A glutamate in a loop, just ahead of a short strand, marked one end of the binding site, and a helix presenting asparagine, leucine, tyrosine and serine lay alongside. The target was the Protein NO VEIN C-terminal domain-containing protein from Betaproteobacteria bacterium TMED156, possibly just one domain of it, and the binder was a 126-residue nanobody.

Target sequence: MARNETKLWRKFKEKTPNIIWTRIENSASFGTPDLLGYNKNNTFFTVEMKVIKRYFKFSPHQKSFHIRHPKNSFILAETLAPCSVKLYEGSQILSLVSCTVVPEPLACDFNNISLYLDSL

Starting nanobody: QVQLVESGGGLVQAGDSLRLSCAASGRTSRILEMAWFRQAPGKEREFVAAISLIDGSTYYADSVRGRFTISKDNAKNTVNLRMNSLKSEDTAIYYCAATRRLYPWGELSESRLDYWGQGTQVTVSS

Structure prediction before any mutation:
């Protein structure tokens, strides 16, 4: 996990107290997201974390994973200027790498992201 | 696939109270917030009030704060707008709107609402 993503992870974990998180550290798994979450409604979901300046980068395997898992697969994005956090549906991954289309997020800021994930 | 139906509009006198209701039907399981907007003749549609269906938190435009109350009832996807101390300036078509997304309060704009009702007329006479 990159240093900027480590800082994002610490804040995210702190701001999501109702979710049991598992870090997915298996380097042999192709395109597997960073996090497996489990909420109080007994719903499993995944979260890919990204810290970006201008545009998203994903590996081909990350793109494949999110296209093949269109539900309960999410991307958590932090921008650095101005600093903000947004949650996206993972199935929007190809739109996120596009220079011409800015997808609408599912939720903005940590409090709303926590509420969104708790409601799954 | 989501339908919103407003009711409760009508003609009232200044100072009166009125209660609007909005019922959501269809694929409503992921509706997370509901809101009221209004459009006066010759003006753009403006935000009035919003409520989270998750935690019940509310947000109001400055022009209605203290006079209007948004609430949800026992029907999970039904919201109400109680309008007290009505003024002629409140005359408008009131629209119910809903979204599957969560934005910070103050960032909830017309373009961020996924579903809209047909509107109900409220006319406040002096």
């Amino acid at each position: 996990m990159a240093r900027n993503e480590t800082k994002l992870w610490r804040k995210f974990k702190e701001k999501t107290p109702n979710i049991i998180w598992t870090r997915i550290e298996n380097s042999a798994s192709f395109g597997t997201p960073d996090l497996l979450g489990y909420n109080k409604n007994n719903t499993f979901f995944t979260v890919e974390m990204k810290v970006i300046k201008r545009y998203f980068k994903f590996s081909p395997h990350q793109k494949s994973f999110h296209i093949r898992h269109p539900k309960n697969s999410f991307i958590l994005a932090e921008t650095l200027a101005p600093c903000s956090v947004k949650l996206y549906e993972g199935s929007q991954i190809l739109s996120l790498v596009s220079c011409t289309v800015v997808p609408e997020p599912l939720a903005c800021d940590f409090n709303n992201i926590s509420l969104y994930l708790d409601s799954l | 696939q989501v339908q919103l139906v407003e009711s409760g509009g009508g003609l009232v006198q200044a100072g009166d109270s009125l209660r609007l209701s909005c019922a959501a039907s269809g694929r409503t399981s992921r509706i997370l917030e509901m809101a009221w907007f209004r459009q006066a003749p010759g003006k753009e549609r403006e935000f009035v009030a919003a409520i989270s269906l998750i935690d019940g938190s509310t947000y109001y435009a400055d022009s209605v704060r203290g006079r209007f109350t948004i609430s949800k009832d026992n029907a999970k996807n039904t919201v109400n707008l109680r309008m007290n101390s009505l003024k002629s300036e409140d005359t408008a078509i009131y629209y119910c709107a809903a979204t599957r997304r969560l934005y910070p309060w103050g960032e909830l704009s017309e373009s961020r609402l996924d579903y809209w009702g047909q509107g109900t007329q409220v006319t406040v006479s002096s």

Every structure and binding outcome here was computed, and none was measured. Residues were numbered sequentially along each chain, without an antibody numbering scheme.

In the starting model, the binder's CDR3 ran along the target's loop and strand from Glu104 to Cys108, while CDR1 and CDR2 met the helix around target Leu115, Tyr116 and Ser119. Each design was built on, and compared with, the best one so far, called the template.

## Design 1: P104A

With P104A in place, the binder was predicted to underperform the template. Binder Pro104, in CDR3, had rested against target Cys108, and the alanine variant could not be placed reliably on the target. Proline restricts the backbone as well as offering a nonpolar ring, so the replacement may have cost both loop shape and contact.

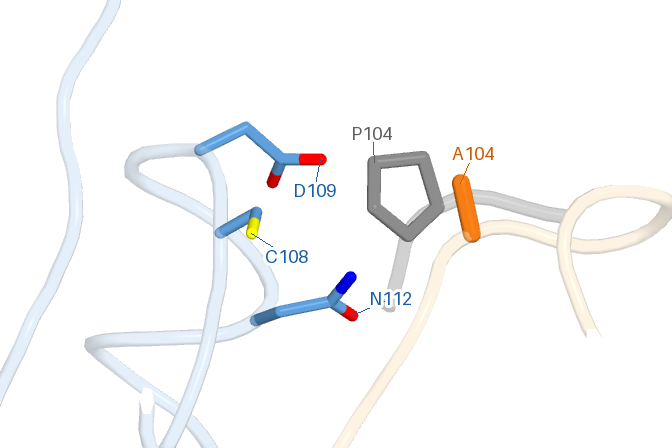
P104A near target Cys108, Asp109 and Asn112, with the old side chain gray, the new one orange and target residues blue. Dashes in these pictures mark polar contacts in a single prediction; some don't hold up in repeat predictions, and the text doesn't count them.

## Design 2: R30Y

Taken on its own, R30Y appeared to disfavor binding in the model. Binder Arg30, in CDR1, had hydrogen-bonded to both the side chain and the backbone of target Ser119. The tyrosine variant had no dependable pose. A stiff ring with one hydroxyl probably could not reproduce the reach and multiple donors of arginine.

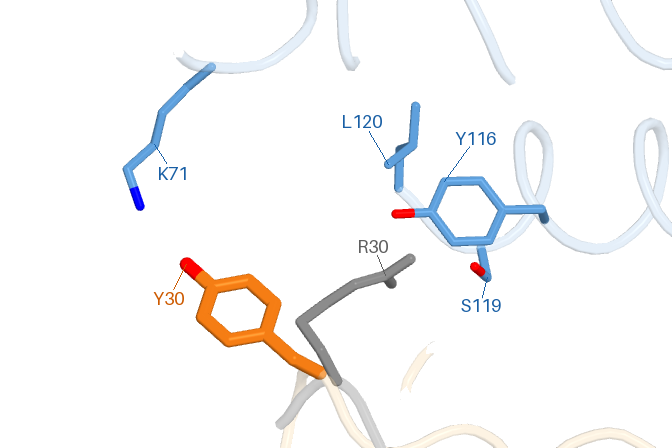
R30Y beside target Tyr116, Ser119 and Leu120.

## Design 3: G106D

The predicted consequence of G106D was strengthened binding. Neither glycine nor aspartate at this CDR3 position held a steady contact with the target, and the salt bridge from binder Arg112 to target Glu104 disappeared. The contacts therefore did not explain the gain, although replacing glycine can make a loop less floppy. G106D entered the template.

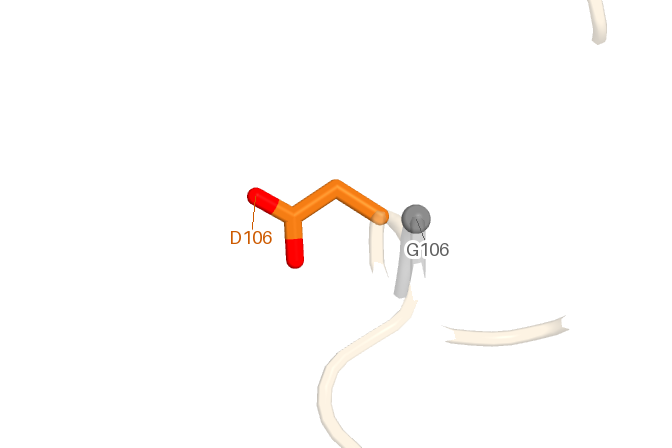
G106D, with no target residue near enough to be drawn.

## Design 4: R30H

With R30H in place, the binder fell far below the template in predicted binding. The arginine's hydrogen bonds to target Ser119 were again at stake, and the histidine variant found no trustworthy pose. Histidine can donate a hydrogen bond, but it is shorter and usually neutral, and may not have reached the serine.

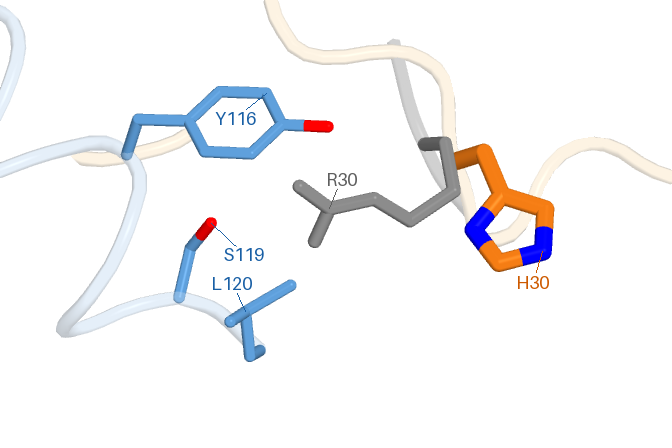
R30H beside target Tyr116, Ser119 and Leu120.

## Design 5: R101K

By itself, R101K appeared to strongly disfavor modelled binding. Binder Arg101, in CDR3, had hydrogen-bonded to the backbone of target Glu104 and Pro105 while lying against Glu104 and Leu106. With lysine, the binder's placement became uncertain. The charge was conserved, which suggested that the flat, multi-donor guanidinium group was what suited this loop.

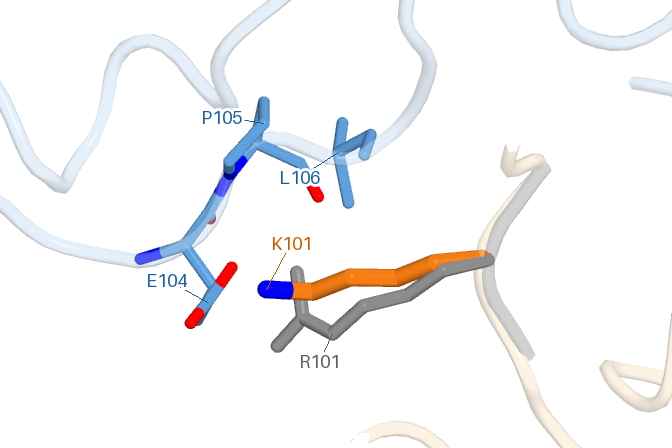
R101K laid onto the earlier design's pose, beside target Glu104, Pro105 and Leu106.

## Design 6: E33I

The computed consequence of E33I was tighter binding. Position 33, in CDR1, had no lasting target contact before or after. Elsewhere, binder Arg112 regained its salt bridge to target Glu104, while binder Tyr103 lost its contact with target Cys108 and its backbone hydrogen bond to target Asn112. The benefit was presumably indirect, perhaps through how the binder's loops settled. E33I was carried forward.

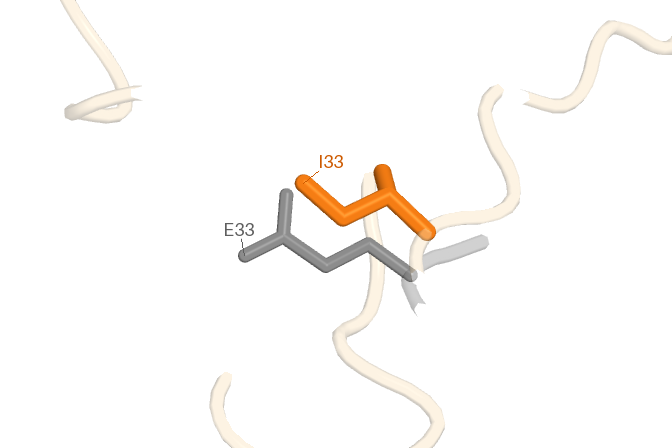
E33I, with no target residue within drawing range.

## Design 7: R30I

With R30I in place, the binder was expected to bind less well than the template. Binder Arg30 had both touched and hydrogen-bonded to target Ser119, whereas isoleucine, which has no side-chain donor, made no steady contact. Binder Tyr103 returned to target Cys108, evidently without compensating. All three replacements at position 30 pointed to a need for a long donor.

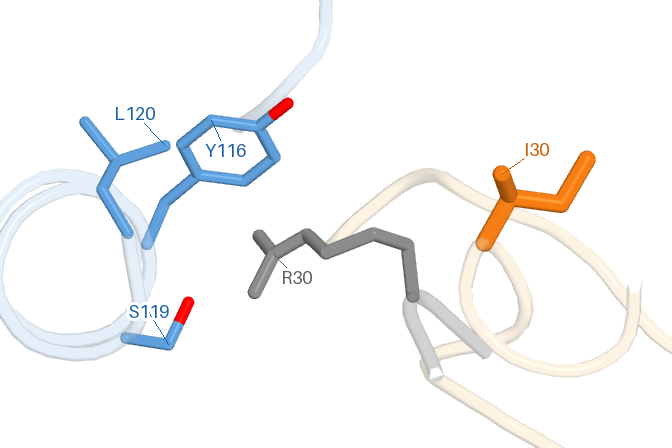
R30I beside target Tyr116, Ser119 and Leu120.

## Design 8: L102Y

In isolation, L102Y appeared to weigh heavily against predicted binding. Binder Leu102, in CDR3, had paired its backbone with that of target Leu106 and Cys108, and nestled among target Ala107, Asn112, Leu115 and Tyr116. The tyrosine variant yielded no reliable complex. Its larger, polar-tipped ring probably did not fit between strand and helix, which could also have disturbed the backbone pairing.

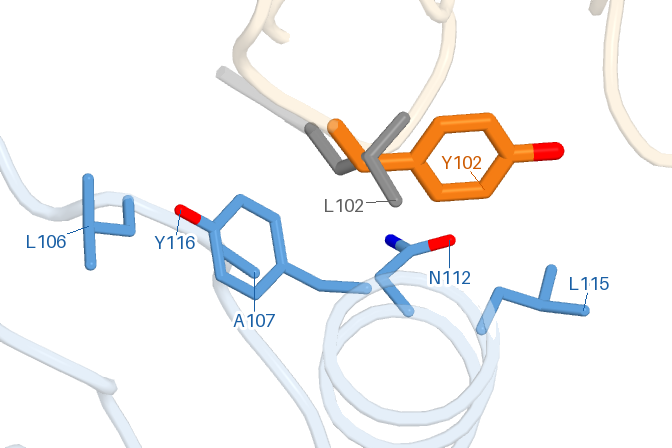
L102Y among target Leu106, Ala107, Asn112, Leu115 and Tyr116.

## Design 9: I54L/R112K

The modelled consequence of I54L/R112K was strengthened binding. In CDR2, binder Leu54 lay against target Leu115 and Ser119 as isoleucine had. In CDR3, binder Lys112 kept the arginine's salt bridge to target Glu104. Binder Asp55 also gained contact with target Leu115, suggesting a closer fit of CDR2 to the helix. Neither replacement could be credited separately, and both joined the template.

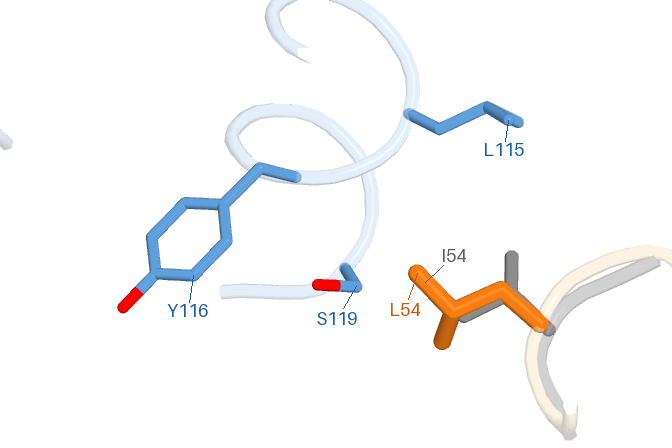
I54L beside target Leu115, Tyr116 and Ser119.

## Design 10: L54Q/R101F

With L54Q/R101F in place, the binder was predicted to trail the template by a wide margin. Its pose was too uncertain to read new contacts. Glutamine put a polar amide where binder Leu54 had met target Leu115 and Ser119, and phenylalanine removed the donors that binder Arg101 had offered the backbone of target Glu104 and Pro105. Either or both could have been responsible.

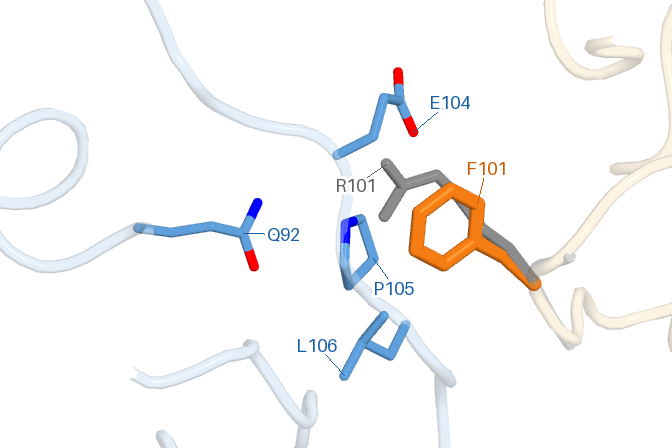
R101F laid onto the earlier design's pose, near target Gln92, Glu104, Pro105 and Leu106.

## Design 11: R101K/K112F

Taken together, R101K/K112F appeared to disfavor computed binding. Binder Lys101 formed a salt bridge with target Glu104 but lacked the arginine's backbone hydrogen bonds, and binder Phe112 leaned on Glu104 with no charge to pair. Binder Tyr103 gave up its hydrogen bond to Glu104 for one to the target Pro105 backbone, also touching Pro105 and Cys108, while binder Asp55 left target Leu115. The new contacts apparently did not repay the lost ones, though the blame could not be divided.

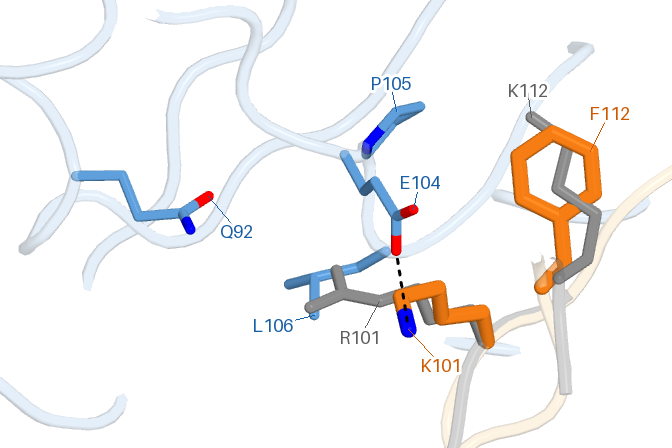
R101K/K112F near target Gln92, Glu104, Pro105 and Leu106.

## Design 12: Y103Q

The predicted consequence of Y103Q was greatly weakened binding. Binder Tyr103, in CDR3, had hydrogen-bonded to target Glu104, and glutamine bonded instead to the backbone of target Pro105. Binder Lys112 moved against Glu104, and binder Asp55 lost touch with target Leu115. The rigid ring had likely held its hydroxyl at a distance that the shorter, flexible amide could not match.

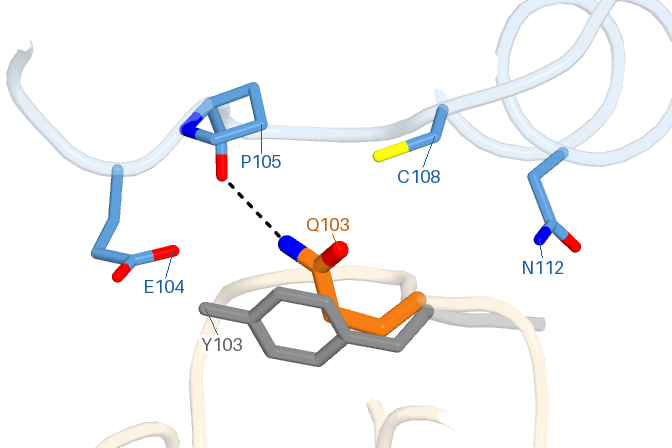
Y103Q near target Glu104, Pro105, Cys108 and Asn112.

## Design 13: S52N

With S52N in place, the binder outperformed the template in the prediction. Binder Ser52, in CDR2, had made no steady contact, and asparagine only grazed target Asn112 and Leu115. Binder Leu102 meanwhile lost its contact with Leu115. The larger side chain may have filled a little space by the helix, but such faint contact was a weak explanation. S52N was kept.

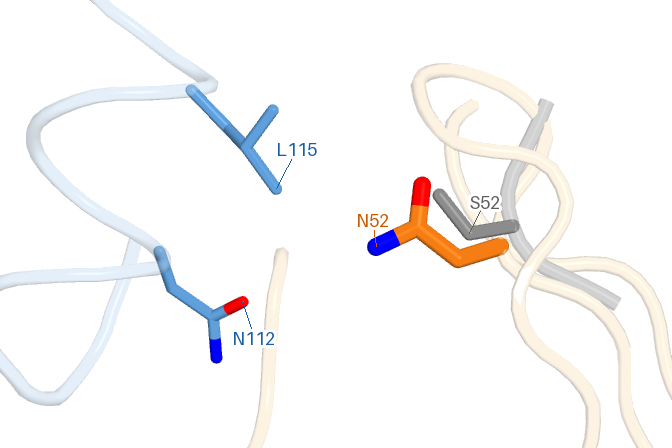
S52N beside target Asn112 and Leu115.

## Design 14: R101I

Taken alone, R101I appeared to be very unfavorable for predicted binding. Isoleucine still touched target Glu104 and Pro105, but lost the arginine's hydrogen bonds to their backbone and its contact with Leu106. Binder Arg30 let go of target Ser119, and binder Tyr103 lost its bond to Glu104.

New contacts formed from binder Arg100 to Glu104 (a salt bridge), from binder Leu102 to target Asn112 (a backbone hydrogen bond) and from Tyr103 to target Cys108. Such widespread rearrangement suggested that Arg101 had helped position the whole binder.

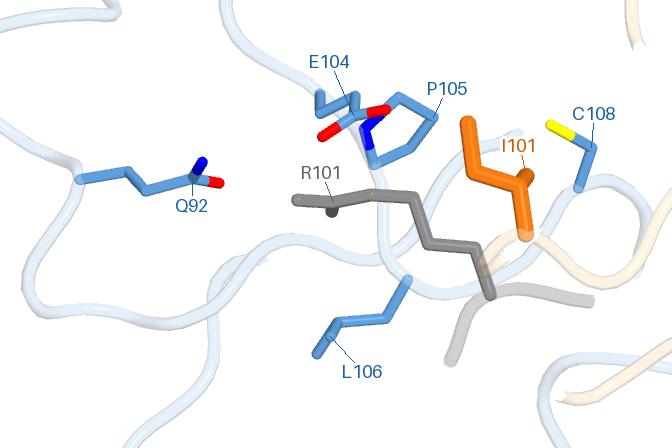
R101I near target Gln92, Glu104, Pro105, Leu106 and Cys108.

## Design 15: I33A/K112Q

The computed consequence of I33A/K112Q was weakened binding. Binder position 33 stayed clear of the target, while neutral Gln112 only brushed target Glu104, where lysine had formed a salt bridge. Binder Arg101 slipped off target Pro105, and binder Tyr103 gained a hydrogen bond to that residue's backbone and contact with target Cys108. The missing charge pair was a plausible cause, but an indirect cost of the smaller Ala33 could not be excluded.

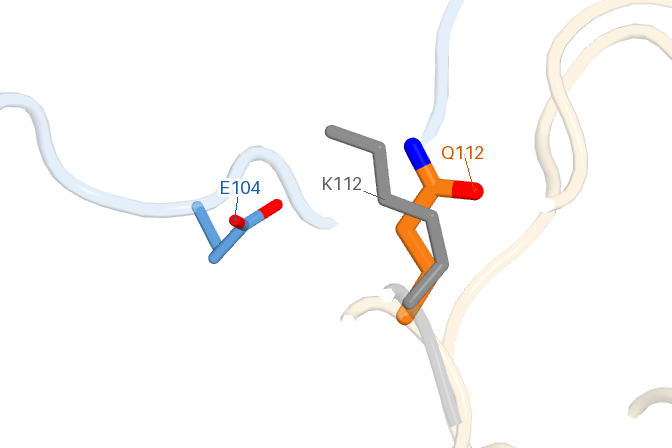
K112Q beside target Glu104.

## Design 16: R101K

With R101K in place on this later template, the binder was again predicted to underperform, though less severely than in design 5. This time binder Lys101 could be seen lying along target Glu104, Pro105 and Leu106, as arginine had, but without the backbone hydrogen bonds. That supported the inference that length and charge were not enough here.

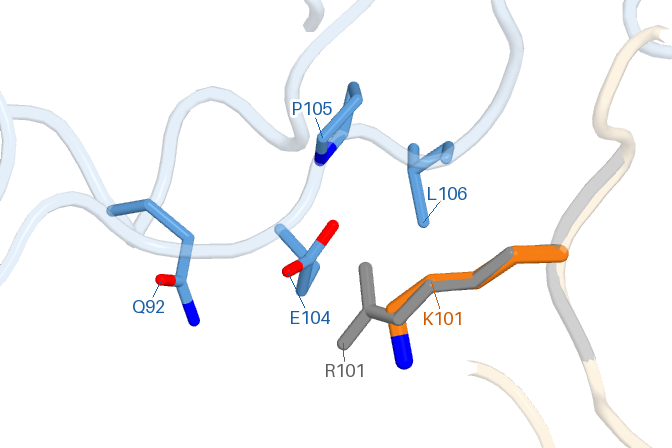
R101K near target Gln92, Glu104, Pro105 and Leu106.

## Design 17: D55Y

On its own, D55Y appeared to sharply disfavor modelled binding. Tyrosine at this CDR2 position touched target Leu115, as aspartate had, but neighboring binder Leu54 lost its contact there. Binder Leu102 regained Leu115, and binder Tyr103 met target Cys108. The bulky ring may have displaced Leu54, although these shifts only partly accounted for so large a drop.

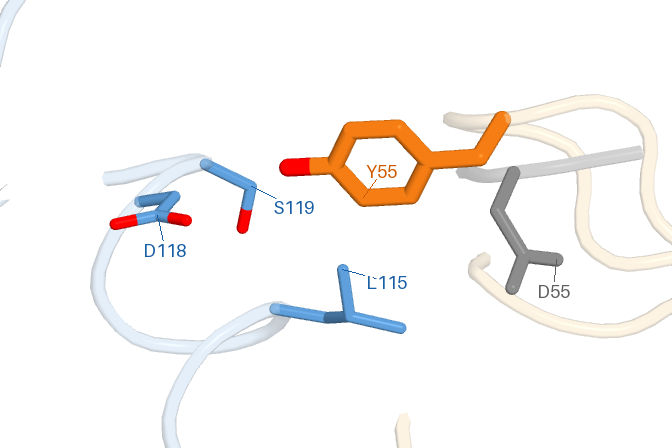
D55Y beside target Leu115, Asp118 and Ser119.

## The final design and the target's preferences

Design 13 was the best overall, carrying E33I/S52N/I54L/G106D/R112K. It was predicted to bind far better than the starting nanobody, and its interface was modelled with confidence.

Final nanobody: QVQLVESGGGLVQAGDSLRLSCAASGRTSRILIMAWFRQAPGKEREFVAAINLLDGSTYYADSVRGRFTISKDNAKNTVNLRMNSLKSEDTAIYYCAATRRLYPWDELSESKLDYWGQGTQVTVSS

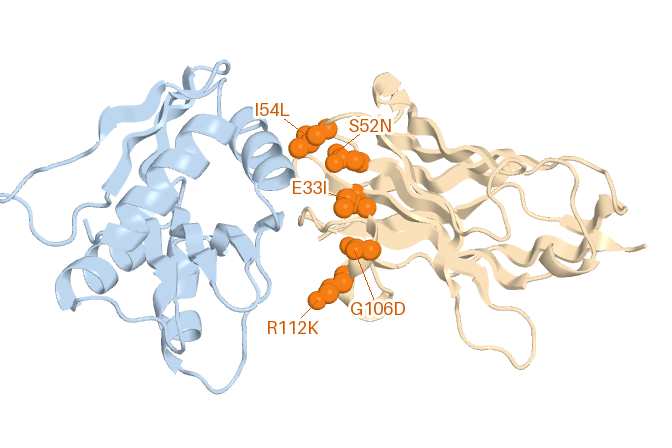
The whole final complex, with the target pale blue, the binder pale orange and side chains that differ from the start as orange spheres.

The predictions favored keeping the core of CDR3. That meant binder Arg101 donating hydrogen bonds to the backbone of target Glu104 and Pro105, and binder Leu102 fitting between strand and helix while pairing with the target's backbone. It also meant binder Tyr103 reaching target Glu104 and binder Pro104 resting on target Cys108. Lysine at binder position 112 supplied a salt bridge to Glu104, and both designs that removed this charge fared worse, though each had a second replacement.

Along the helix, the predictions favored binder Arg30 as a long donor to target Ser119, with aliphatic Leu54 and compact Asp55 against target Leu115. Binder Leu32 contacted target Tyr116 but was never varied. The gains came from conservative replacements or from positions with little or no target contact, namely binder Ile33, Asn52 and Asp106.

The changes the predictions argued against were replacing binder Arg30 or Arg101, even with lysine at 101, putting a bulky tyrosine at binder position 55 or 102, and trading away the rigid rings of binder Tyr103 and Pro104.